# Interface changes in a nanobody designed against AF_0022

The target is the uncharacterized protein AF_0022 from *Archaeoglobus fulgidus*.

Target sequence: MKVKVTLSAVQFRSLVDYESRSFHLDLGEGSTLGDAVRAVEEMLSAEIEPLLERGNVRIMMNNSLVDYQKEKNRVLNDGDALIFITPISGG

Starting nanobody sequence: EVQLVESGGGLVQPGGSLTLSCAASGFDISTFILAWYRQAPGKKRELVAYINVDGYILYMKSVKGRFTISRDNAKNSVYLQMNSLRAEDTAVYYCAARNPAVGKRYWGQGTLVTVSS

Modelled complex:
Amino acid sequence: MKVKVTLSAVQFRSLVDYESRSFHLDLGEGSTLGDAVRAVEEMLSAEIEPLLERGNVRIMMNNSLVDYQKEKNRVLNDGDALIFITPISGG
Amino acid sequence: EVQLVESGGGLVQPGGSLTLSCAASGFDISTFILAWYRQAPGKKRELVAYINVDGYILYMKSVKGRFTISRDNAKNSVYLQMNSLRAEDTAVYYCAARNPAVGKRYWGQGTLVTVSS
């Protein structure tokens, strides 16, 4: 299955250009939101879950904000969109 | 036995070019995510470029516009074309392959690229 990942949070600005911050992530069937976060962490060699726990980064899933701690075991669907954002961003 | 073997590293002057190759054996890369990583002296291993199963590509900001990742499933190989090389590109470059179904990642042994006058 595939999900679209967009790295819009300010914490990713040193890693990716603004125009090239989205990609498709391949996952096994039945993967959870937590599995997707860990796959992004592995791919980037970055610590993302601590940022989510502290609230420095939030996830929008299909244009809705997600309570990551409550929803990390939520099973993803093919074509789901995950956007990593910085709260209080102007855009 | 699963293996990834990098080649093509060496010494090159600033502004120069190199092509890195990674030959896979013991598995078929066609269902794998492929990537190049690098590790400079005193730094963490970092992603350079990523190509997914369907050919979607992500480049890190530091190399975008200068490097090109490609896959050749028929040759069971992945490549990194490196142009306009800079001193900060000096590192050991590693090929990686990940099976998205099980999440296991395989690594090559690395090939050294040195960019110096």

Residues are numbered sequentially along each chain, not by an antibody scheme. All structures and binding changes described here are computational predictions, not observations.

The site spans a target strand, Phe23 to Leu27, a helix bearing Glu42, Met43 and Leu44, and the stretch from Leu15 to Ser20. In the starting binder, CDR2 meets the strand, with Tyr50 hydrogen-bonded to the backbone of target His24 and Asn52 to target Asp26. In CDR3, Pro100 rests against target Asp26 and Leu27, while Arg98 and Arg105 engage target Glu42. Framework residues cover much of the remainder.

## 1. Tyr50→Leu and Arg105→Lys

Predicted affinity after Tyr50→Leu and Arg105→Lys stands below that of the starting design, which is retained. Binder Tyr50 originally bonds to the target's His24 backbone and lies against its Met43, while binder Arg105 bonds to the target's Glu42 backbone. A leucine side chain cannot hydrogen-bond, which may contribute, but the variant has no reliable modelled pose in which to check this.

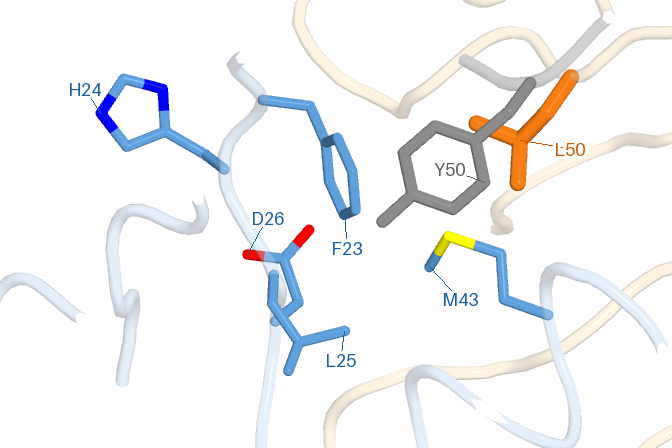
Tyr50→Leu near target His24 and Met43, with the old side chain gray, the new one orange and target residues blue. Dashes in these pictures mark polar contacts in a single prediction; a bond that most other predictions lack is treated as absent in the text.

## 2. Asn52→Gly and Tyr56→Glu

The variant with Asn52→Gly and Tyr56→Glu shows enhanced predicted binding and becomes the best design so far. Gly52 gives up the hydrogen bond to target Asp26, and binder Tyr50 loses its bond to target His24. However, where Tyr56 only leans on that histidine, Glu56 hydrogen-bonds to both its backbone and its side chain and also contacts target Phe23. The carboxylate plausibly suits this polar part of the strand, although the two changes are not separated.

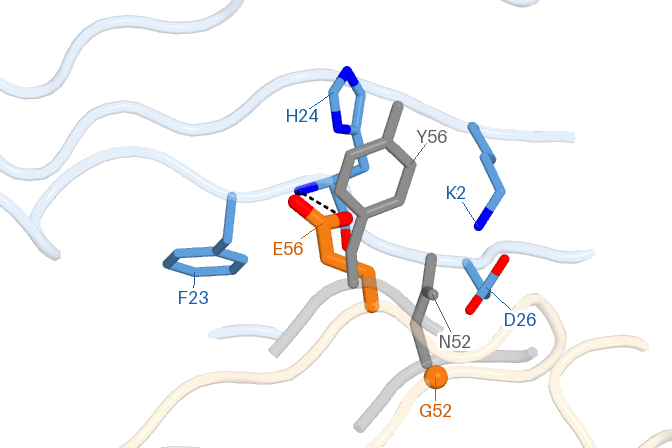
Tyr56→Glu and Asn52→Gly beside target Phe23, His24 and Asp26.

## 3. Gly52→Gln and Arg98→Leu

If the binder takes on Gly52→Gln and Arg98→Leu, its engagement with the target is expected to be impaired, so the pair is dropped. Gln52 reaches the backbone of target His24, but Leu98 forfeits the salt bridge to target Glu42 and finds no lasting replacement. Binder Arg105 also loses its hydrogen bond there, suggesting a looser hold on the helix.

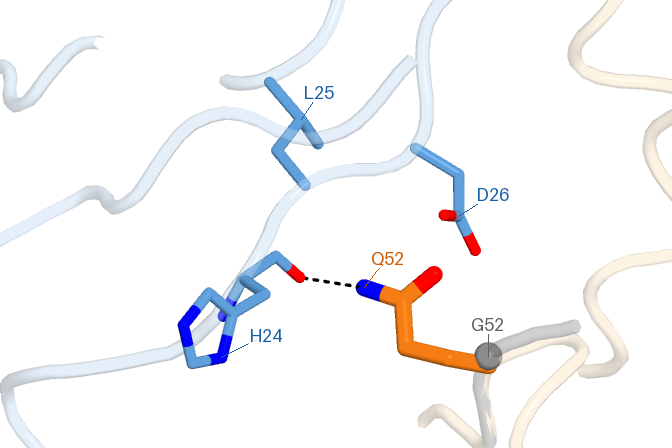
Gly52→Gln beside target His24, Leu25 and Asp26.

## 4. Arg98→His and Pro100→Ile

With Arg98→His and Pro100→Ile, the complex is predicted to form less readily than that of variant 2. The shorter, mostly neutral His98 does not sustain the salt bridge to target Glu42. Ile100 contacts target Leu27 and Ala39 but lacks proline's backbone hydrogen bond with target Gly28. The new nonpolar contact apparently does not repay these polar losses.

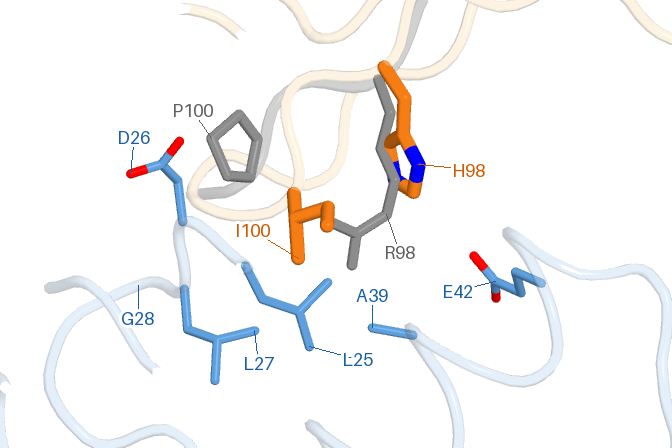
Pro100→Ile and Arg98→His near target Leu27, Gly28, Ala39 and Glu42.

## 5. Tyr59→Asn and Ala101→Ser

Computed affinity after Tyr59→Asn and Ala101→Ser falls below that of variant 2. Asn59 loses tyrosine's marginal contact with target Ser20, and Ser101 grazes target Gly28 just as alanine does. With both gains and losses elsewhere, the contacts offer no clear explanation.

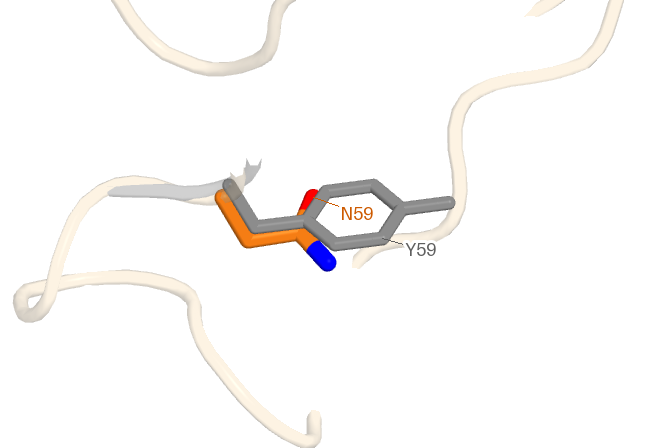
Tyr59→Asn, with no target residue near enough to be drawn.

## 6. Phe32→Tyr and Val53→Ser

In the variant with Phe32→Tyr and Val53→Ser, predicted binding is roughly preserved, and variant 2 remains the best design so far. Neither aromatic residue at binder position 32 contacts the target consistently. Ser53 gives up valine's packing and backbone hydrogen bond with target Asp26, which suggests that these contacts contribute little.

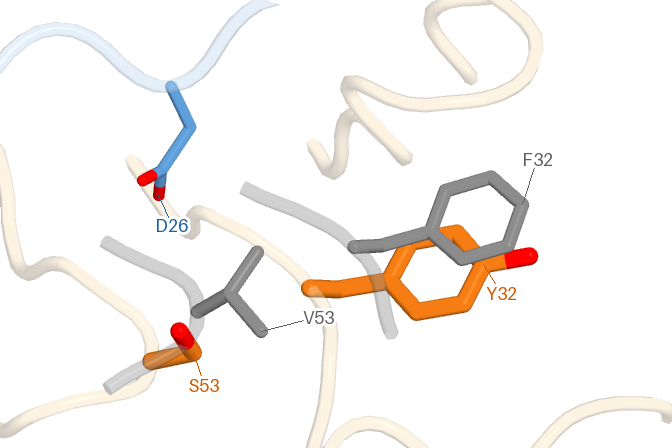
Val53→Ser and Phe32→Tyr, shown with target Asp26.

## 7. Gly52→Tyr and Val53→Phe

If the binder takes on Gly52→Tyr and Val53→Phe, its modelled engagement is severely impaired relative to variant 2. Both original residues sit by target Asp26, where two added rings could crowd the strand. This reading is tentative because the variant cannot be placed reliably on the target.

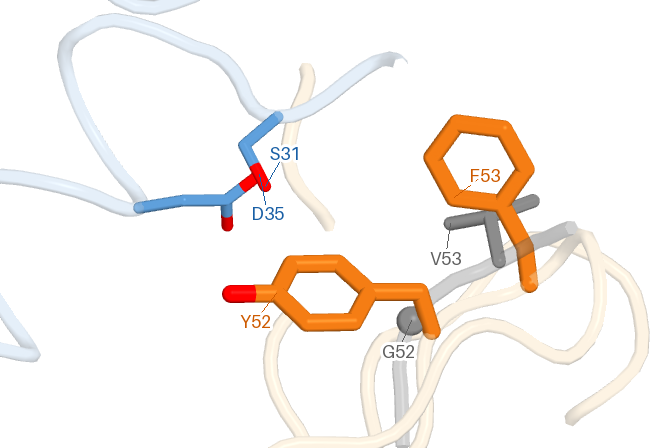
Gly52→Tyr and Val53→Phe with target Ser31 and Asp35, the old binder overlaid on the new pose.

## 8. Gly52→Gln and Pro100→Phe

If the binder undergoes Gly52→Gln and Pro100→Phe, its complex is predicted to form slightly more readily, and both changes are carried forward. Gln52 again hydrogen-bonds to the backbone of target His24. Phe100 lies against target Leu27 and Gly28 without proline's backbone bond, while binder Ala101 gains a backbone bond to target Asp26 and binder Val102 meets target Asp35. Gln52 also appears in the less favorable variant 3, so the accompanying change seems to matter.

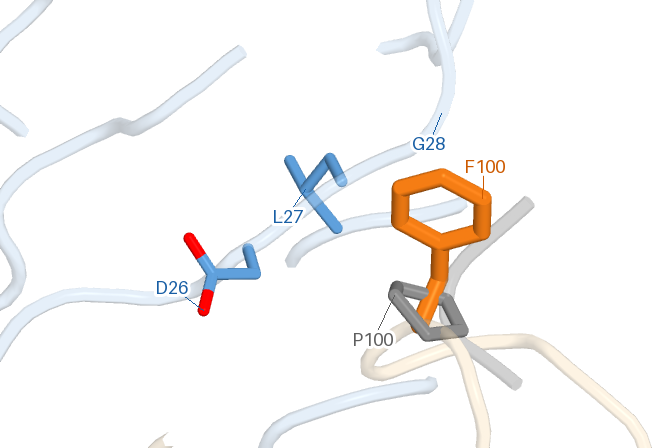
Pro100→Phe beside target Asp26, Leu27 and Gly28.

## 9. Ile33→Leu and Val53→Ser

Predicted affinity after Ile33→Leu and Val53→Ser stands about level with that of variant 8, which is retained. Binder position 33 trades a faint contact with target Asp26 for one with target Met43, and binder position 53 only skims Asp26 with either side chain. Both positions appear peripheral.

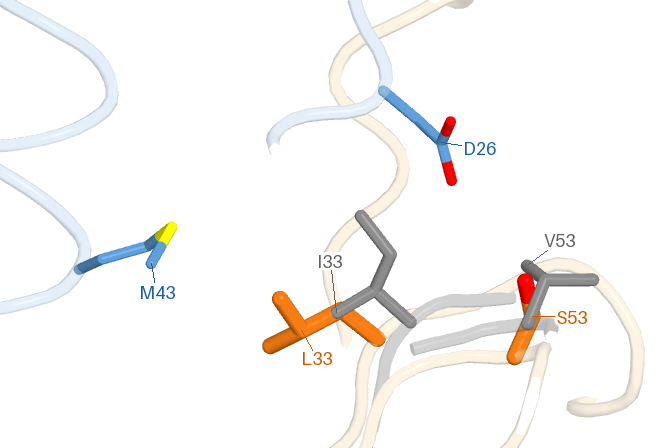
Ile33→Leu and Val53→Ser with target Asp26 and Met43.

## 10. Asp28→Thr and Val102→Thr

The variant with Asp28→Thr and Val102→Thr shows diminished predicted binding and is set aside. Binder position 28 has no persistent target contact in either form. Val102 rests against target Asp35 and Ala39, whereas the similarly shaped Thr102 disengages. Exchanging a methyl group for a hydroxyl may cost a useful nonpolar contact.

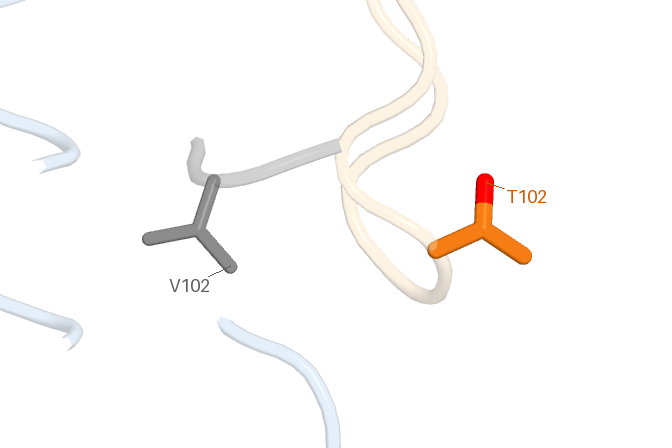
Val102→Thr, with the old binder overlaid on the new pose and no target residue near enough to be drawn.

## 11. Gln52→Tyr and Ala101→Tyr

With Gln52→Tyr and Ala101→Tyr, engagement is expected to be greatly impaired relative to variant 8. In that design, binder Gln52 and Ala101 hydrogen-bond to the target backbone at His24 and Asp26, respectively. Tyrosines may disrupt this close approach, but no dependable pose emerges to show how.

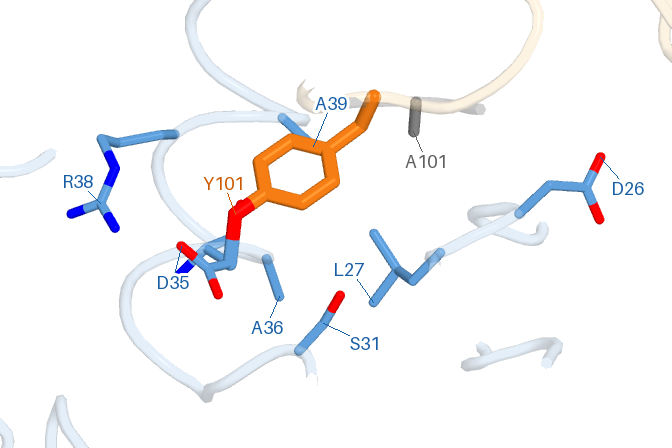
Ala101→Tyr with target Asp26, Leu27, Asp35 and Ala39.

## 12. Asp28→Ser and Val53→Ser

If the binder undergoes Asp28→Ser and Val53→Ser, its complex is predicted to form about as readily, and variant 8 stays the best design so far. The contacts are likewise unchanged: binder position 28 remains disengaged, and Ser53, like valine, only brushes target Asp26.

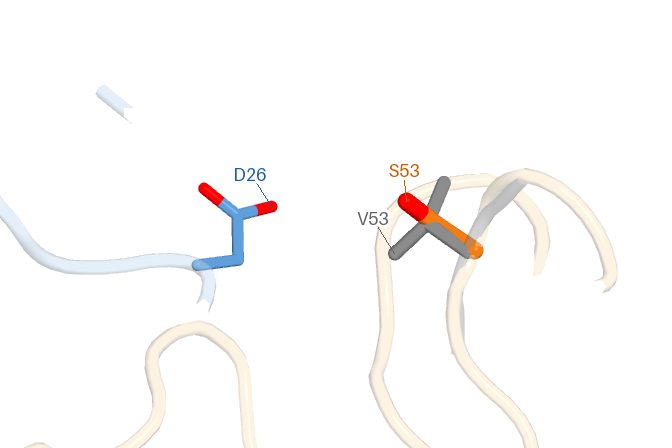
Val53→Ser beside target Asp26.

## 13. Leu58→Met and Val102→His

Modelled affinity after Leu58→Met and Val102→His stands below that of variant 8. Met58 keeps leucine's contacts with target Phe23 and Met43 but loses the one with Ser20. His102 replaces valine's packing against target Asp35 and Ala39 with glancing contacts. As in variant 10, the loss of that packing is a possible cause.

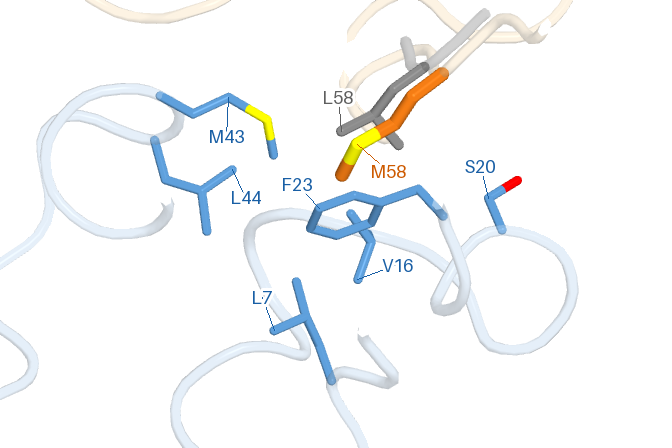
Leu58→Met among target Val16, Ser20, Phe23 and Met43.

## 14. Tyr50→Ile and Gln52→Trp

The variant with Tyr50→Ile and Gln52→Trp has diminished predicted binding and is not kept. Ile50 still contacts target Met43, and Trp52 retains the bond to the target's His24 backbone while adding contacts with its Phe23 and Met43. Elsewhere, the salt bridge from binder Asp54 to target Lys2 disappears, as does the bond from the backbone of binder Arg45 to target Ser45. A large ring can therefore fit at position 52, though perhaps at the expense of other interactions.

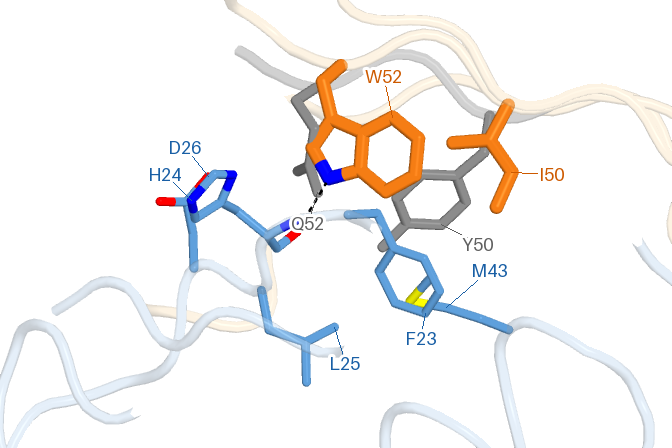
Gln52→Trp and Tyr50→Ile near target Phe23, His24 and Met43.

## 15. Val53→Ser and Arg98→Leu

If the binder takes on Val53→Ser and Arg98→Leu, its engagement is expected to be slightly enhanced, making this the best design so far. Ser53 stays marginal, and Leu98 exchanges the salt bridge for light contact with target Glu42 and Met43. Binder Phe100 shifts from target Leu27 to Leu25 and Ala39.

Because earlier variants with Ser53 are neutral, Leu98 is the likelier contributor, although it is not isolated. It accompanies a decline in variant 3, where binder position 100 is proline, so any benefit may come from letting the phenylalanine settle between strand and helix.

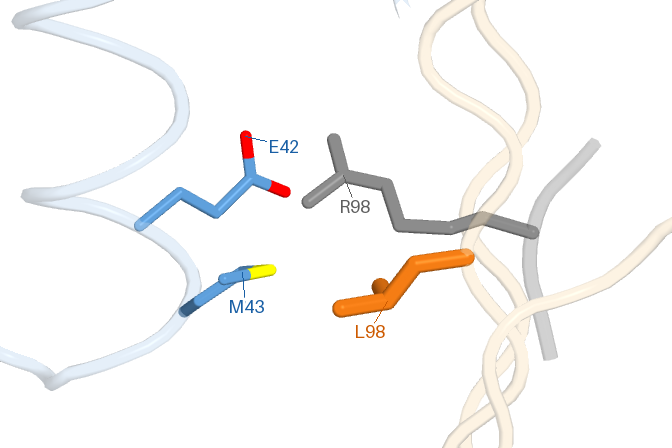
Arg98→Leu beside target Glu42 and Met43.

## 16. Tyr50→Met and Phe100→Val

With Tyr50→Met and Phe100→Val, the complex is predicted to form less readily than that of variant 15. Met50 preserves tyrosine's contacts with target Phe23 and Met43. Phe100 fits against target Leu25, Ala39, Glu42 and Met43, whereas Val100 makes only faint contacts. Valine is probably too short to fill this largely nonpolar space.

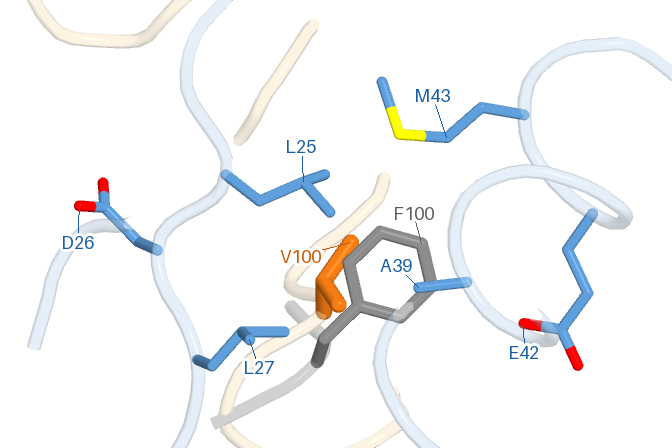
Phe100→Val among target Leu25, Ala39, Glu42 and Met43.

## 17. Glu56→Tyr and Ala101→Gln

Predicted affinity after Glu56→Tyr and Ala101→Gln stands below that of variant 15. The restored Tyr56 lies against target Phe23 and His24 and bonds to the backbone of target Ser22, but lacks glutamate's hydrogen bonds to His24. Gln101 meets target Leu27 and Gly28 more fully than alanine does. Together with variant 2, the result suggests that the Glu56 hydrogen bonds are worth more than the added contacts.

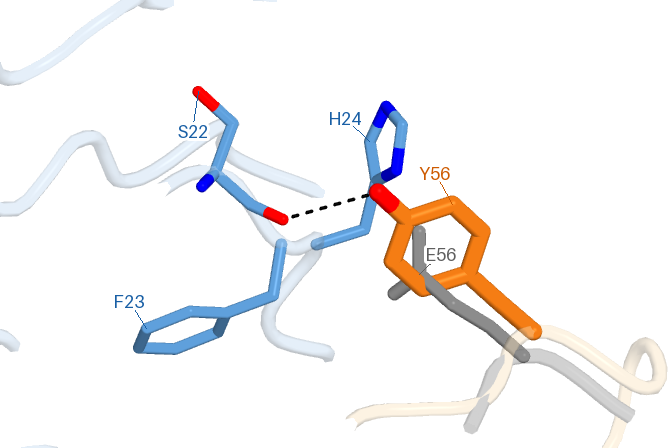
Glu56→Tyr beside target Ser22, Phe23 and His24.

## Final design and target preferences

Variant 15 is the best design overall. It differs from the start by Asn52→Gln, Val53→Ser, Tyr56→Glu, Arg98→Leu and Pro100→Phe. Its predicted binding is far better than that of the start, and its interface is modelled with moderate confidence.

Final sequence: EVQLVESGGGLVQPGGSLTLSCAASGFDISTFILAWYRQAPGKKRELVAYIQSDGEILYMKSVKGRFTISRDNAKNSVYLQMNSLRAEDTAVYYCAALNFAVGKRYWGQGTLVTVSS

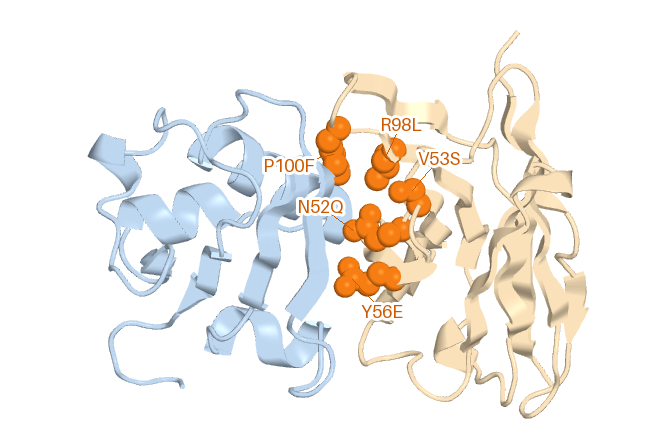
The final complex, with the target pale blue, the binder pale orange and the side chains that differ from the start as orange spheres.

The predictions favor a binder that combines hydrogen bonds along the target strand with nonpolar packing between strand and helix. Polar Gln52 and Glu56 engage target His24, and acidic Asp54 pairs with target Lys2. Binder Tyr50 and Leu58 cover target Phe23, while a large aromatic residue at position 100 spans target Leu25, Ala39 and Met43. Alongside that Phe100, leucine is acceptable at position 98, with binder Arg105 supplying the salt bridge to target Glu42. The framework extends the interface, with Tyr37 and Leu47 on target Met43 and Leu44, and Met60, Lys61 and Lys64 along the target stretch from Arg13 to Ser20.

Binder positions 28, 32, 33 and 53 appear to tolerate modest changes. The predictions disfavor variants that replace Tyr50, Glu56, Ala101 or Val102, shrink Phe100 to valine, or place an aromatic residue, especially tyrosine, at position 52. Because every variant carries two changes, these preferences for single positions remain inferences.